# Designing a minibinder against a Fido domain protein

The target is a Fido domain-containing protein from unclassified Candidatus Peregrinibacteria.

Target sequence: MWWWQRGESEVSDYNVTYSKRVYKDAHVMAAYPASSLITDQEFCKALGHIQGEFLAIHPFREGNARTIKLVTNLIAVQTGRLPLAYDSSDEGRNRYIEAAKAAMLKEYDLMIALVKGALNASRPS

Starting binder: MPRYLRKAEERLRERGYSEETVAEGSSQLSGQAESPDDRKIADRLDGYPVSELRAVLSDAANFAY

The predicted pose of the binder on its target:
């Protein structure tokens, strides 16, 4: 990816100083090629891992959760799914925080389950 | 309408969702972009295929403060 390297001003509005030291690792991105997004099981595993790792690295001073949620929703729509319906209640926020804490320890099952729940909740009623 | 929302609606229609479901999905996406900066980032990110969206997060993290 090289579009960022052109110095576009829109991206400079985000503070990424902390993330420079830790988010150069392409291994997370290489582990989940586009073919890993075909089945819902693979999709949830990939997005849970990517989201958990992003939150654990914490590249921005603020807006990390809403940014990665937005990115996962763009991926969802590009793969033919509805936007993920993340739980915005206090209980949902607490579960999200616990999933992010687990990801700091490289345990992604909670985040994967959150993505799965958001995917299931996105279906028309 | 921002580009990312227009493309999202197009993609949902191509998958056969009803116009009601397309509108609901578009509304959910719009609600997640809470500031003008969020909308600019979403428009930029939607210009990339899925395989590149994941790499964009890595490139964004390389941006100096």
């Amino acid at each position: 990816m090289w579009w960022w390297q052109r110095g576009e001003s829109e991206v400079s509005d985000y503070n990424v100083t902390y993330s420079k030291r830790v988010y150069k690792d392409a291994h997370v991105m290489a582990a989940y090629p586009a073919s890993s997004l075909i089945t819902d099981q693979e999709f949830c595993k990939a997005l849970g891992h990517i989201q958990g790792e992003f939150l654990a690295i914490h590249p921005f001073r603020e807006g990390n959760a809403r940014t990665i949620k937005l990115v996962t929703n763009l991926i969802a729509v590009q793969t033919g799914r509805l936007p993920l319906a993340y739980d915005s209640s206090d209980e949902g926020r607490n579960r999200y925080i616990e999933a992010a804490k687990a990801a700091m320890l490289k345990e992604y099952d909670l985040m994967i389950a959150l993505v799965k729940g958001a995917l299931n909740a996105s279906r028309p009623s | 309408m921002p580009r990312y929302l227009r493309k999202a609606e197009e993609r949902l229609r191509e998958r056969g969702y009803s116009e009601e479901t397309v509108a609901e999905g578009s509304s959910q996406l719009s609600g997640q972009a809470e500031s003008p900066d969020d909308r600019k980032i979403a428009d930029r990110l939607d210009g990339y295929p899925v395989s590149e969206l994941r790499a964009v997060l890595s490139d964004a993290a390389n941006f100096a403060y």

All structures and binding effects here are model predictions, and experiments might show something different.

## 1. Position 61

Binder Ala61, in helix 4, touches target Tyr23 and Ser19, hydrogen-bonding to the serine through its backbone. What does mutating alanine 61 to valine do?

Prediction: Computed binding holds level. The pose shifts and valine meets target Pro59 instead, apparently an even trade. The starting design remains the baseline.

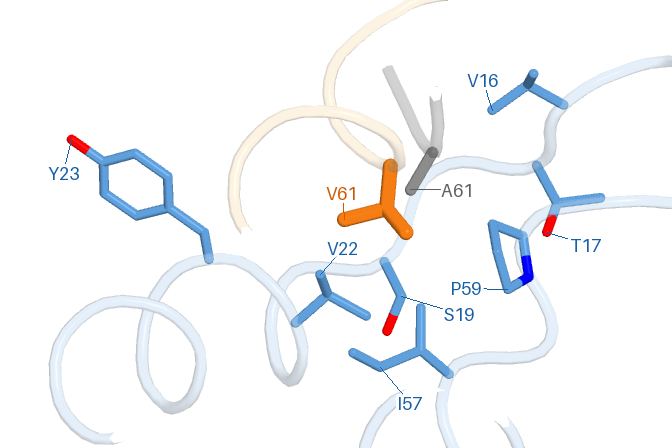
Alanine 61 (gray) to valine (orange), with target residues in blue, including Ser19, Tyr23 and Pro59. Here and below, any dashes link polar atoms that lie close in one sampled model; some don't hold up in repeat predictions, and the text doesn't count them.

## 2. Position 49

Binder Pro49, in a loop, only grazes target Gln78. Does proline 49 to alanine matter?

Prediction: The score hardly moves, and proline stays. Alanine grazes Gln78 too, suggesting that the ring adds little.

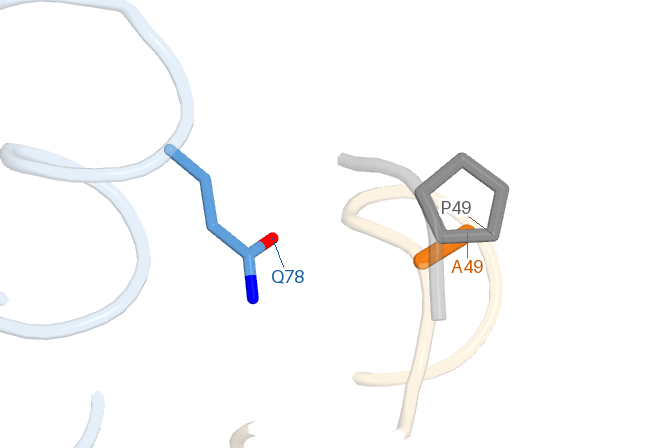
Proline 49 to alanine, beside target Gln78.

## 3. Position 44

Binder Arg44, in helix 3, rests against target Trp3. What follows from reversing its charge, arginine 44 to glutamate?

Prediction: Computed binding goes up, and this becomes the baseline. Glutamate forms a salt bridge with target Arg6, so a negative charge probably suits this spot. Binder Leu45 also gains target Trp2.

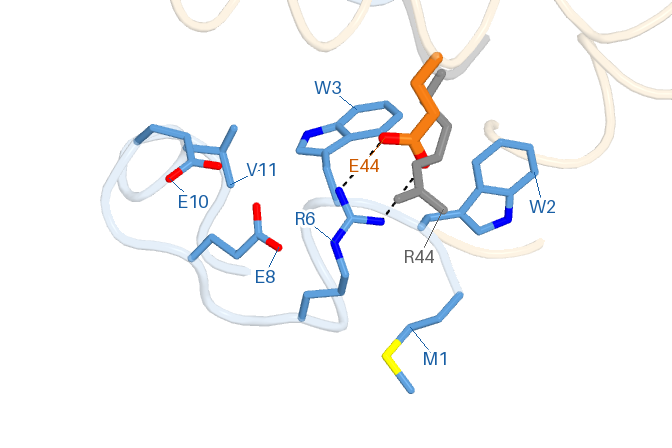
Arginine 44 to glutamate, near target Trp2, Trp3 and Arg6.

## 4. Positions 11 and 28

Binder Arg11 (helix 1) touches target Val77 and Gln78, while binder Gln28 (helix 2) touches target Ala85. How does arginine 11 to glutamine fare alongside glutamine 28 to arginine?

Prediction: The pair is predicted to strengthen binding and is carried forward. Gln11 keeps only Val77, but Arg28 hydrogen-bonds to the backbone of target Pro83 and lies along Pro83, Ala85 and Ser122. Its reach may help, though neither mutation is isolated here.

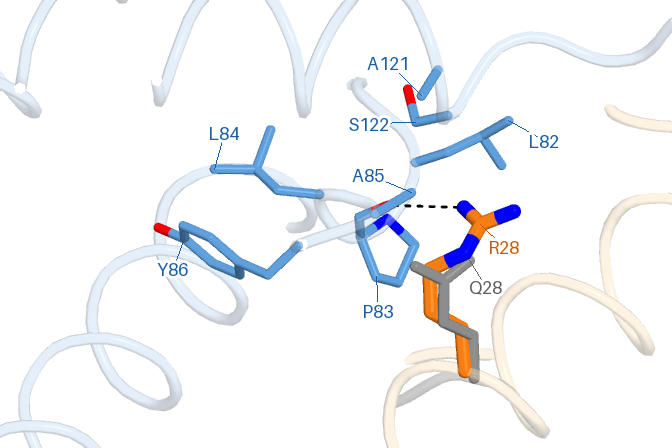
Glutamine 28 to arginine, by target Pro83, Ala85 and Ser122.

## 5. Positions 54 and 63

In binder helix 4, Arg54 skims target Met29, Tyr32, Pro33 and Ala34, and Phe63 contacts target Trp4 and Val16. What about arginine 54 to tryptophan with phenylalanine 63 to asparagine?

Prediction: Computed binding is about the same, so the baseline stands. Trp54 settles against Met29, while Asn63 only brushes target Trp4 and Gln5. A gain and a loss may cancel.

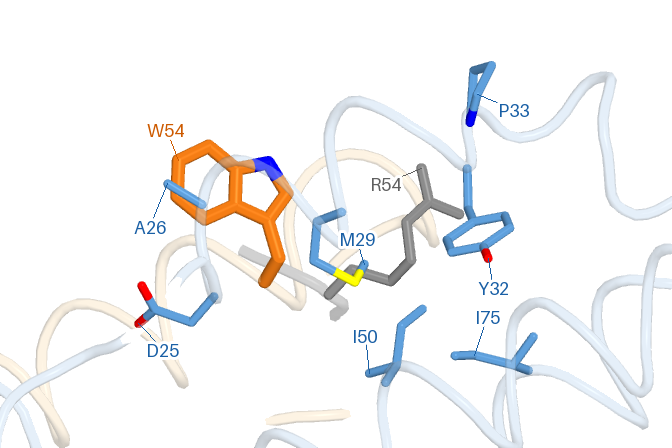
Arginine 54 to tryptophan, near target Met29, Tyr32 and Pro33.

## 6. Positions 17 and 42

Binder Tyr17, in a loop, hydrogen-bonds to the backbone of target Gly80 and touches Leu82. Binder Ala42 (helix 3) meets target Leu70. How do tyrosine 17 to leucine and alanine 42 to valine perform together?

Prediction: Computed binding drops sharply, and both are discarded. The model finds no reliable placement for the binder. Leucine lacks tyrosine's hydroxyl and branched valine fits helices less well, but either explanation is a guess.

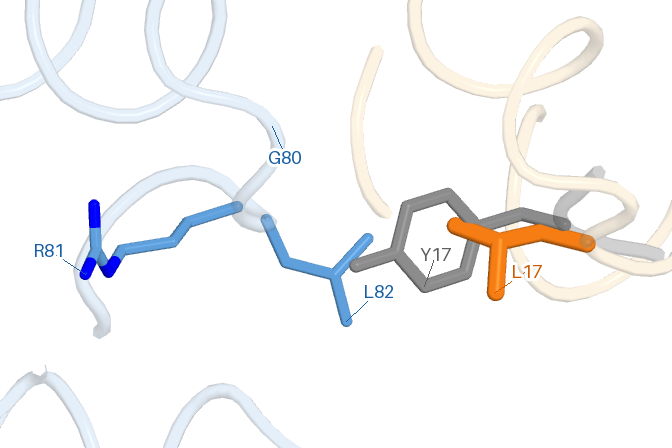
Tyrosine 17 to leucine, by target Gly80, Arg81 and Leu82.

## 7. Position 44

Binder Glu44 pairs with target Arg6. What happens with glutamate 44 to phenylalanine?

Prediction: The design is inferior by the score, so glutamate stays. The ring contacts target Met1, Trp2 and Trp3, but the Arg6 salt bridge disappears, as does one between binder Glu34 and target Arg66. The extra packing seemingly cannot replace charge pairing.

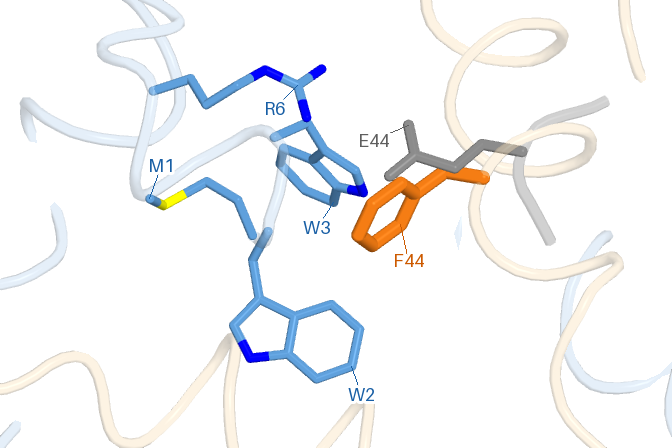
Glutamate 44 to phenylalanine, among target Met1, Trp2, Trp3 and Arg6.

## 8. Position 63

Binder Phe63 lies against target Trp4 and Val16. What does phenylalanine 63 to asparagine do alone?

Prediction: It is predicted to weaken binding and is dropped. The small polar side chain scarcely reaches these residues, probably costing hydrophobic contact. This suggests that Trp54 offset the loss in design 5.

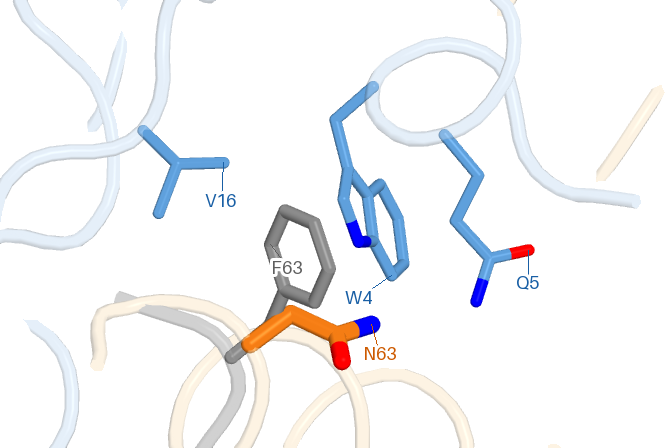
Phenylalanine 63 to asparagine, near target Trp4, Gln5 and Val16.

## 9. Position 58

Binder Ser58, in helix 4, makes slight contact with target Ala26. How does serine 58 to methionine fare?

Prediction: Computed binding goes down, leaving the baseline in place. Methionine meets target Ala26 and Met29, which does not explain the decline, though binder Glu34 loses its salt bridge.

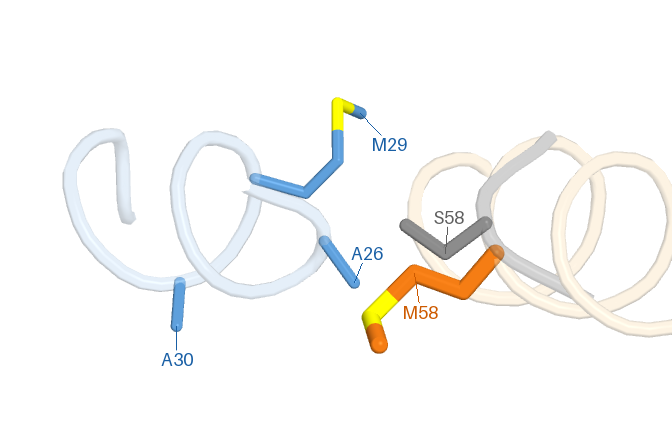
Serine 58 to methionine, by target Ala26, Met29 and Ala30.

## 10. Positions 42, 57 and 60

Binder Ala42 touches target Leu70, binder Leu57 touches target Phe54 and Ile68, and binder Ala60 touches target Trp4 and Phe60. What comes of alanine 42 to leucine, leucine 57 to methionine and alanine 60 to isoleucine?

Prediction: The trio is inferior by the score and is set aside. Leu42 adds target Leu74 and Met57 adds Val71, but Ile60 loses Trp4. Larger side chains may crowd this face, though no single mutation can be blamed.

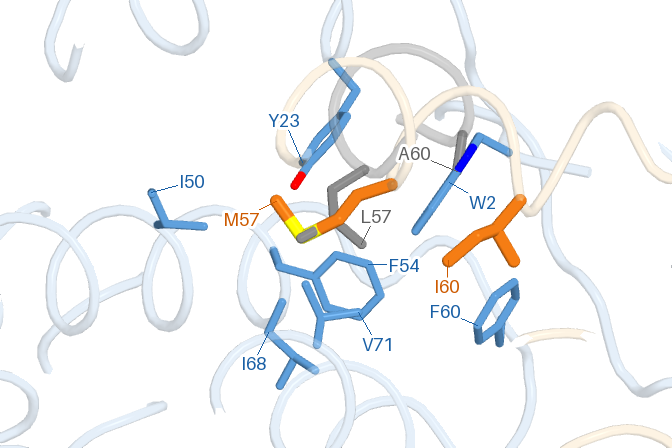
Leucine 57 to methionine and alanine 60 to isoleucine, near target Phe54, Phe60, Ile68 and Val71.

## 11. Positions 41, 54 and 58

Binder Ile41 (helix 3) touches target Trp3 and Tyr14, while binder Arg54 and Ser58 sit loosely by target Met29 and Ala26, respectively. What results from isoleucine 41 to leucine, arginine 54 to methionine and serine 58 to tyrosine?

Prediction: Computed binding rises, and all three enter the baseline. Leu41 keeps Trp3, Met54 reaches target Ile50, and Tyr58 finds no consistent partner. Methionine plausibly suits a nonpolar patch better than arginine, but the credit cannot be divided.

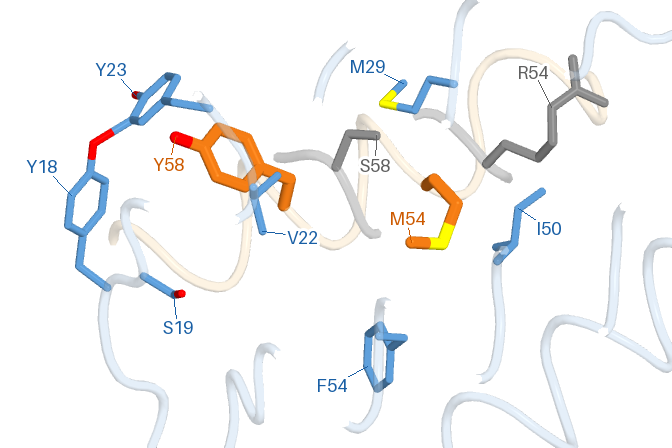
Arginine 54 to methionine and serine 58 to tyrosine, near target Tyr23, Met29, Ile50 and Phe54.

## 12. Position 37

Binder Asp37, in helix 3, has no lasting target contact. Does aspartate 37 to glutamate change anything?

Prediction: The designs are about level by the score, so aspartate remains. Glutamate reaches target Arg6 but forms no salt bridge, perhaps explaining the lack of effect.

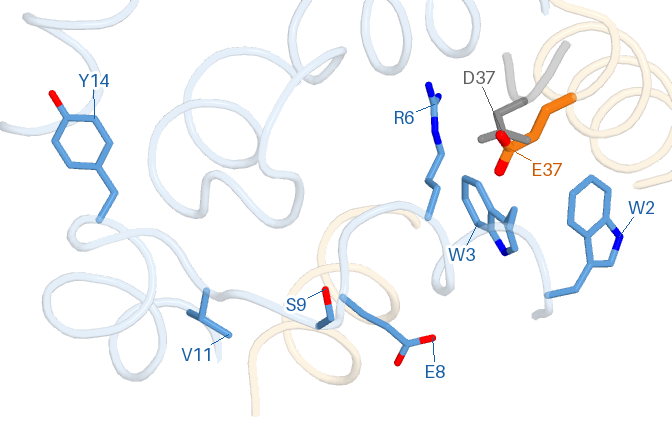
Aspartate 37 to glutamate, near target Trp3, Arg6 and Glu8.

## 13. Position 11

Binder Gln11 touches target Val77. What does the reversal, glutamine 11 to arginine, do?

Prediction: It is predicted to strengthen binding and is kept. The longer side chain recovers target Gln78. This hints that Arg28 drove the gain in design 4, although the background has since changed.

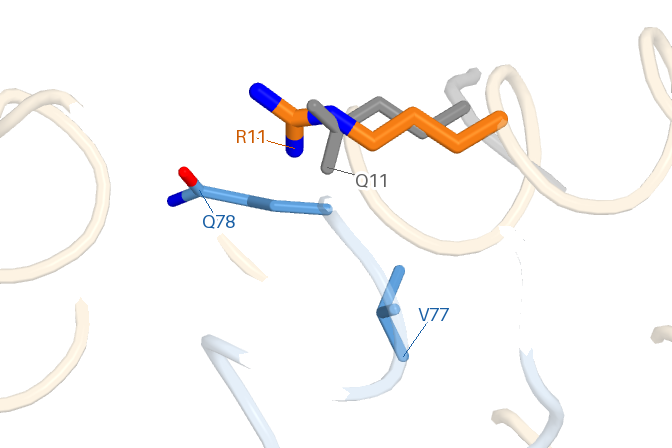
Glutamine 11 to arginine, beside target Val77 and Gln78.

## 14. Positions 59, 60 and 61

Binder Asp59 hydrogen-bonds to target Trp2 and Trp4. Binder Ala60 nestles among target Trp4, Phe54, Ile57 and Pro59, and binder Ala61 grazes that isoleucine. How do aspartate 59 to isoleucine, alanine 60 to tryptophan and alanine 61 to serine fare?

Prediction: The design is far inferior by the score and is discarded. No trustworthy binding arrangement emerges. Tryptophan may be too large for alanine's niche, or the lost aspartate may matter.

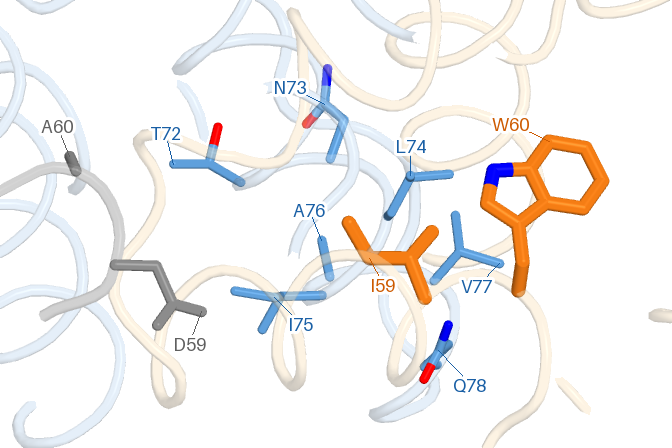
Alanine 60 to tryptophan and aspartate 59 to isoleucine, overlaid on the baseline pose, with target Thr72 through Gln78.

## 15. Position 58

Binder Tyr58 now rests on target Met29. What is the effect of tyrosine 58 to glutamine?

Prediction: Computed binding falls, so tyrosine stays. Glutamine touches target Tyr23 and Met29, but binder Gln32 loses its hydrogen bond to target Asn73, and binder Met54 loses target Leu47. The rigid ring may help seat the binder in a way flexible side chains do not.

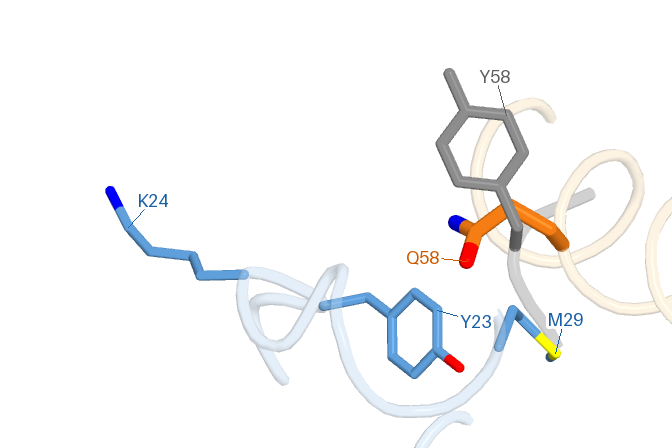
Tyrosine 58 to glutamine, near target Tyr23, Lys24 and Met29.

## 16. Position 53

Binder Leu53, in helix 4, contacts target Leu74 and Ile75. What happens with leucine 53 to phenylalanine?

Prediction: The design is superior by the score and becomes the baseline. The ring keeps both partners and adds target Gln78, probably covering this helix more fully. The pose also shifts, bringing binder Leu29 against target Asn73 and Leu74, so the benefit may be partly indirect.

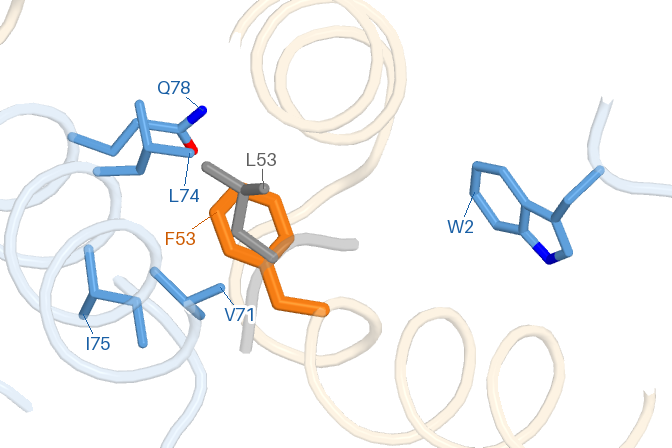
Leucine 53 to phenylalanine, by target Leu74, Ile75 and Gln78.

## 17. Position 57

Binder Leu57 sits among target Phe54, Phe60 and Val71. Does leucine 57 to isoleucine make a difference?

Prediction: Computed binding is essentially unchanged, and leucine is retained. Isoleucine meets the same residues, so this pocket seems to accept either shape.

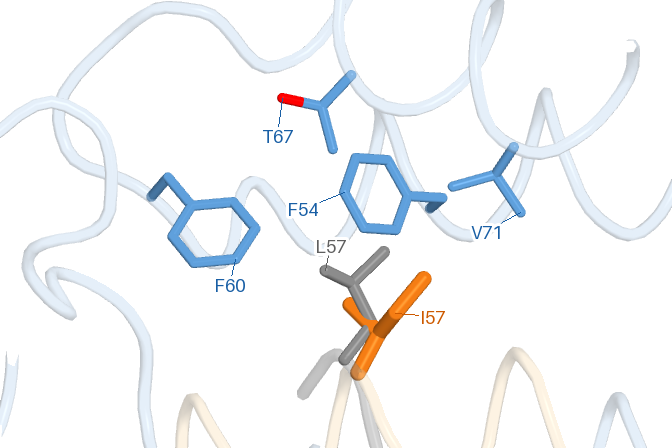
Leucine 57 to isoleucine, among target Phe54, Phe60, Thr67 and Val71.

## What the target wants

Design 16 is the best overall, predicted to bind far more strongly than the start, with a confidently modelled interface. Its mutations leave Arg28, Leu41, Glu44, Phe53, Met54 and Tyr58 in the binder.

Its sequence: MPRYLRKAEERLRERGYSEETVAEGSSRLSGQAESPDDRKLADELDGYPVSEFMAVLYDAANFAY

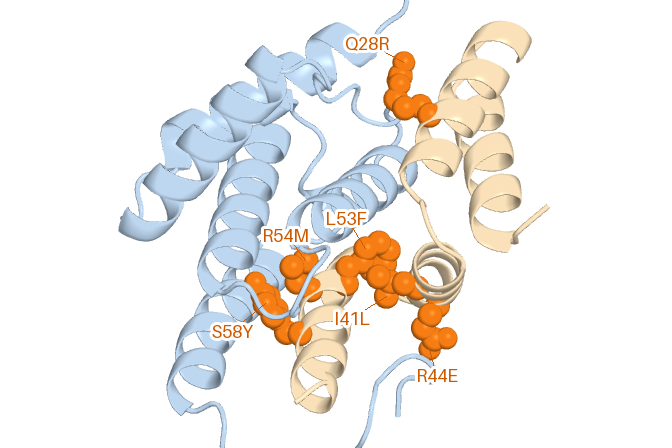
The whole complex, with the target pale blue, the binder pale orange and side chains that differ from the start as orange spheres.

The predictions favor a hydrophobic core on binder helix 4. Phe53 covers target Leu74 and Ile75, Met54 meets Met29, Ile50, Phe54 and Ile68, and leucine or isoleucine at 57 fits against Phe54, Phe60 and Val71. They also favor aromatics at 63 and 58. In the best design, binder Tyr58 lies among target Tyr18, Val22 and Phe54 and hydrogen-bonds to Asp25.

Around that core, the predictions favor long arginines at binder 11, against target Val77 and Gln78, and probably at 28, by the Pro83 backbone. Glutamate is preferred at binder 44, though it ends up against target Trp2 without its earlier salt bridge. Binder Asp38 pairs with target Arg66, but is never varied.

The predictions disfavor phenylalanine at binder 44, methionine or glutamine at 58, and asparagine at 63. Enlarging binder Ala42 or Ala60, or replacing Tyr17 or Asp59, also looks risky, although these mutations are only tried in combinations.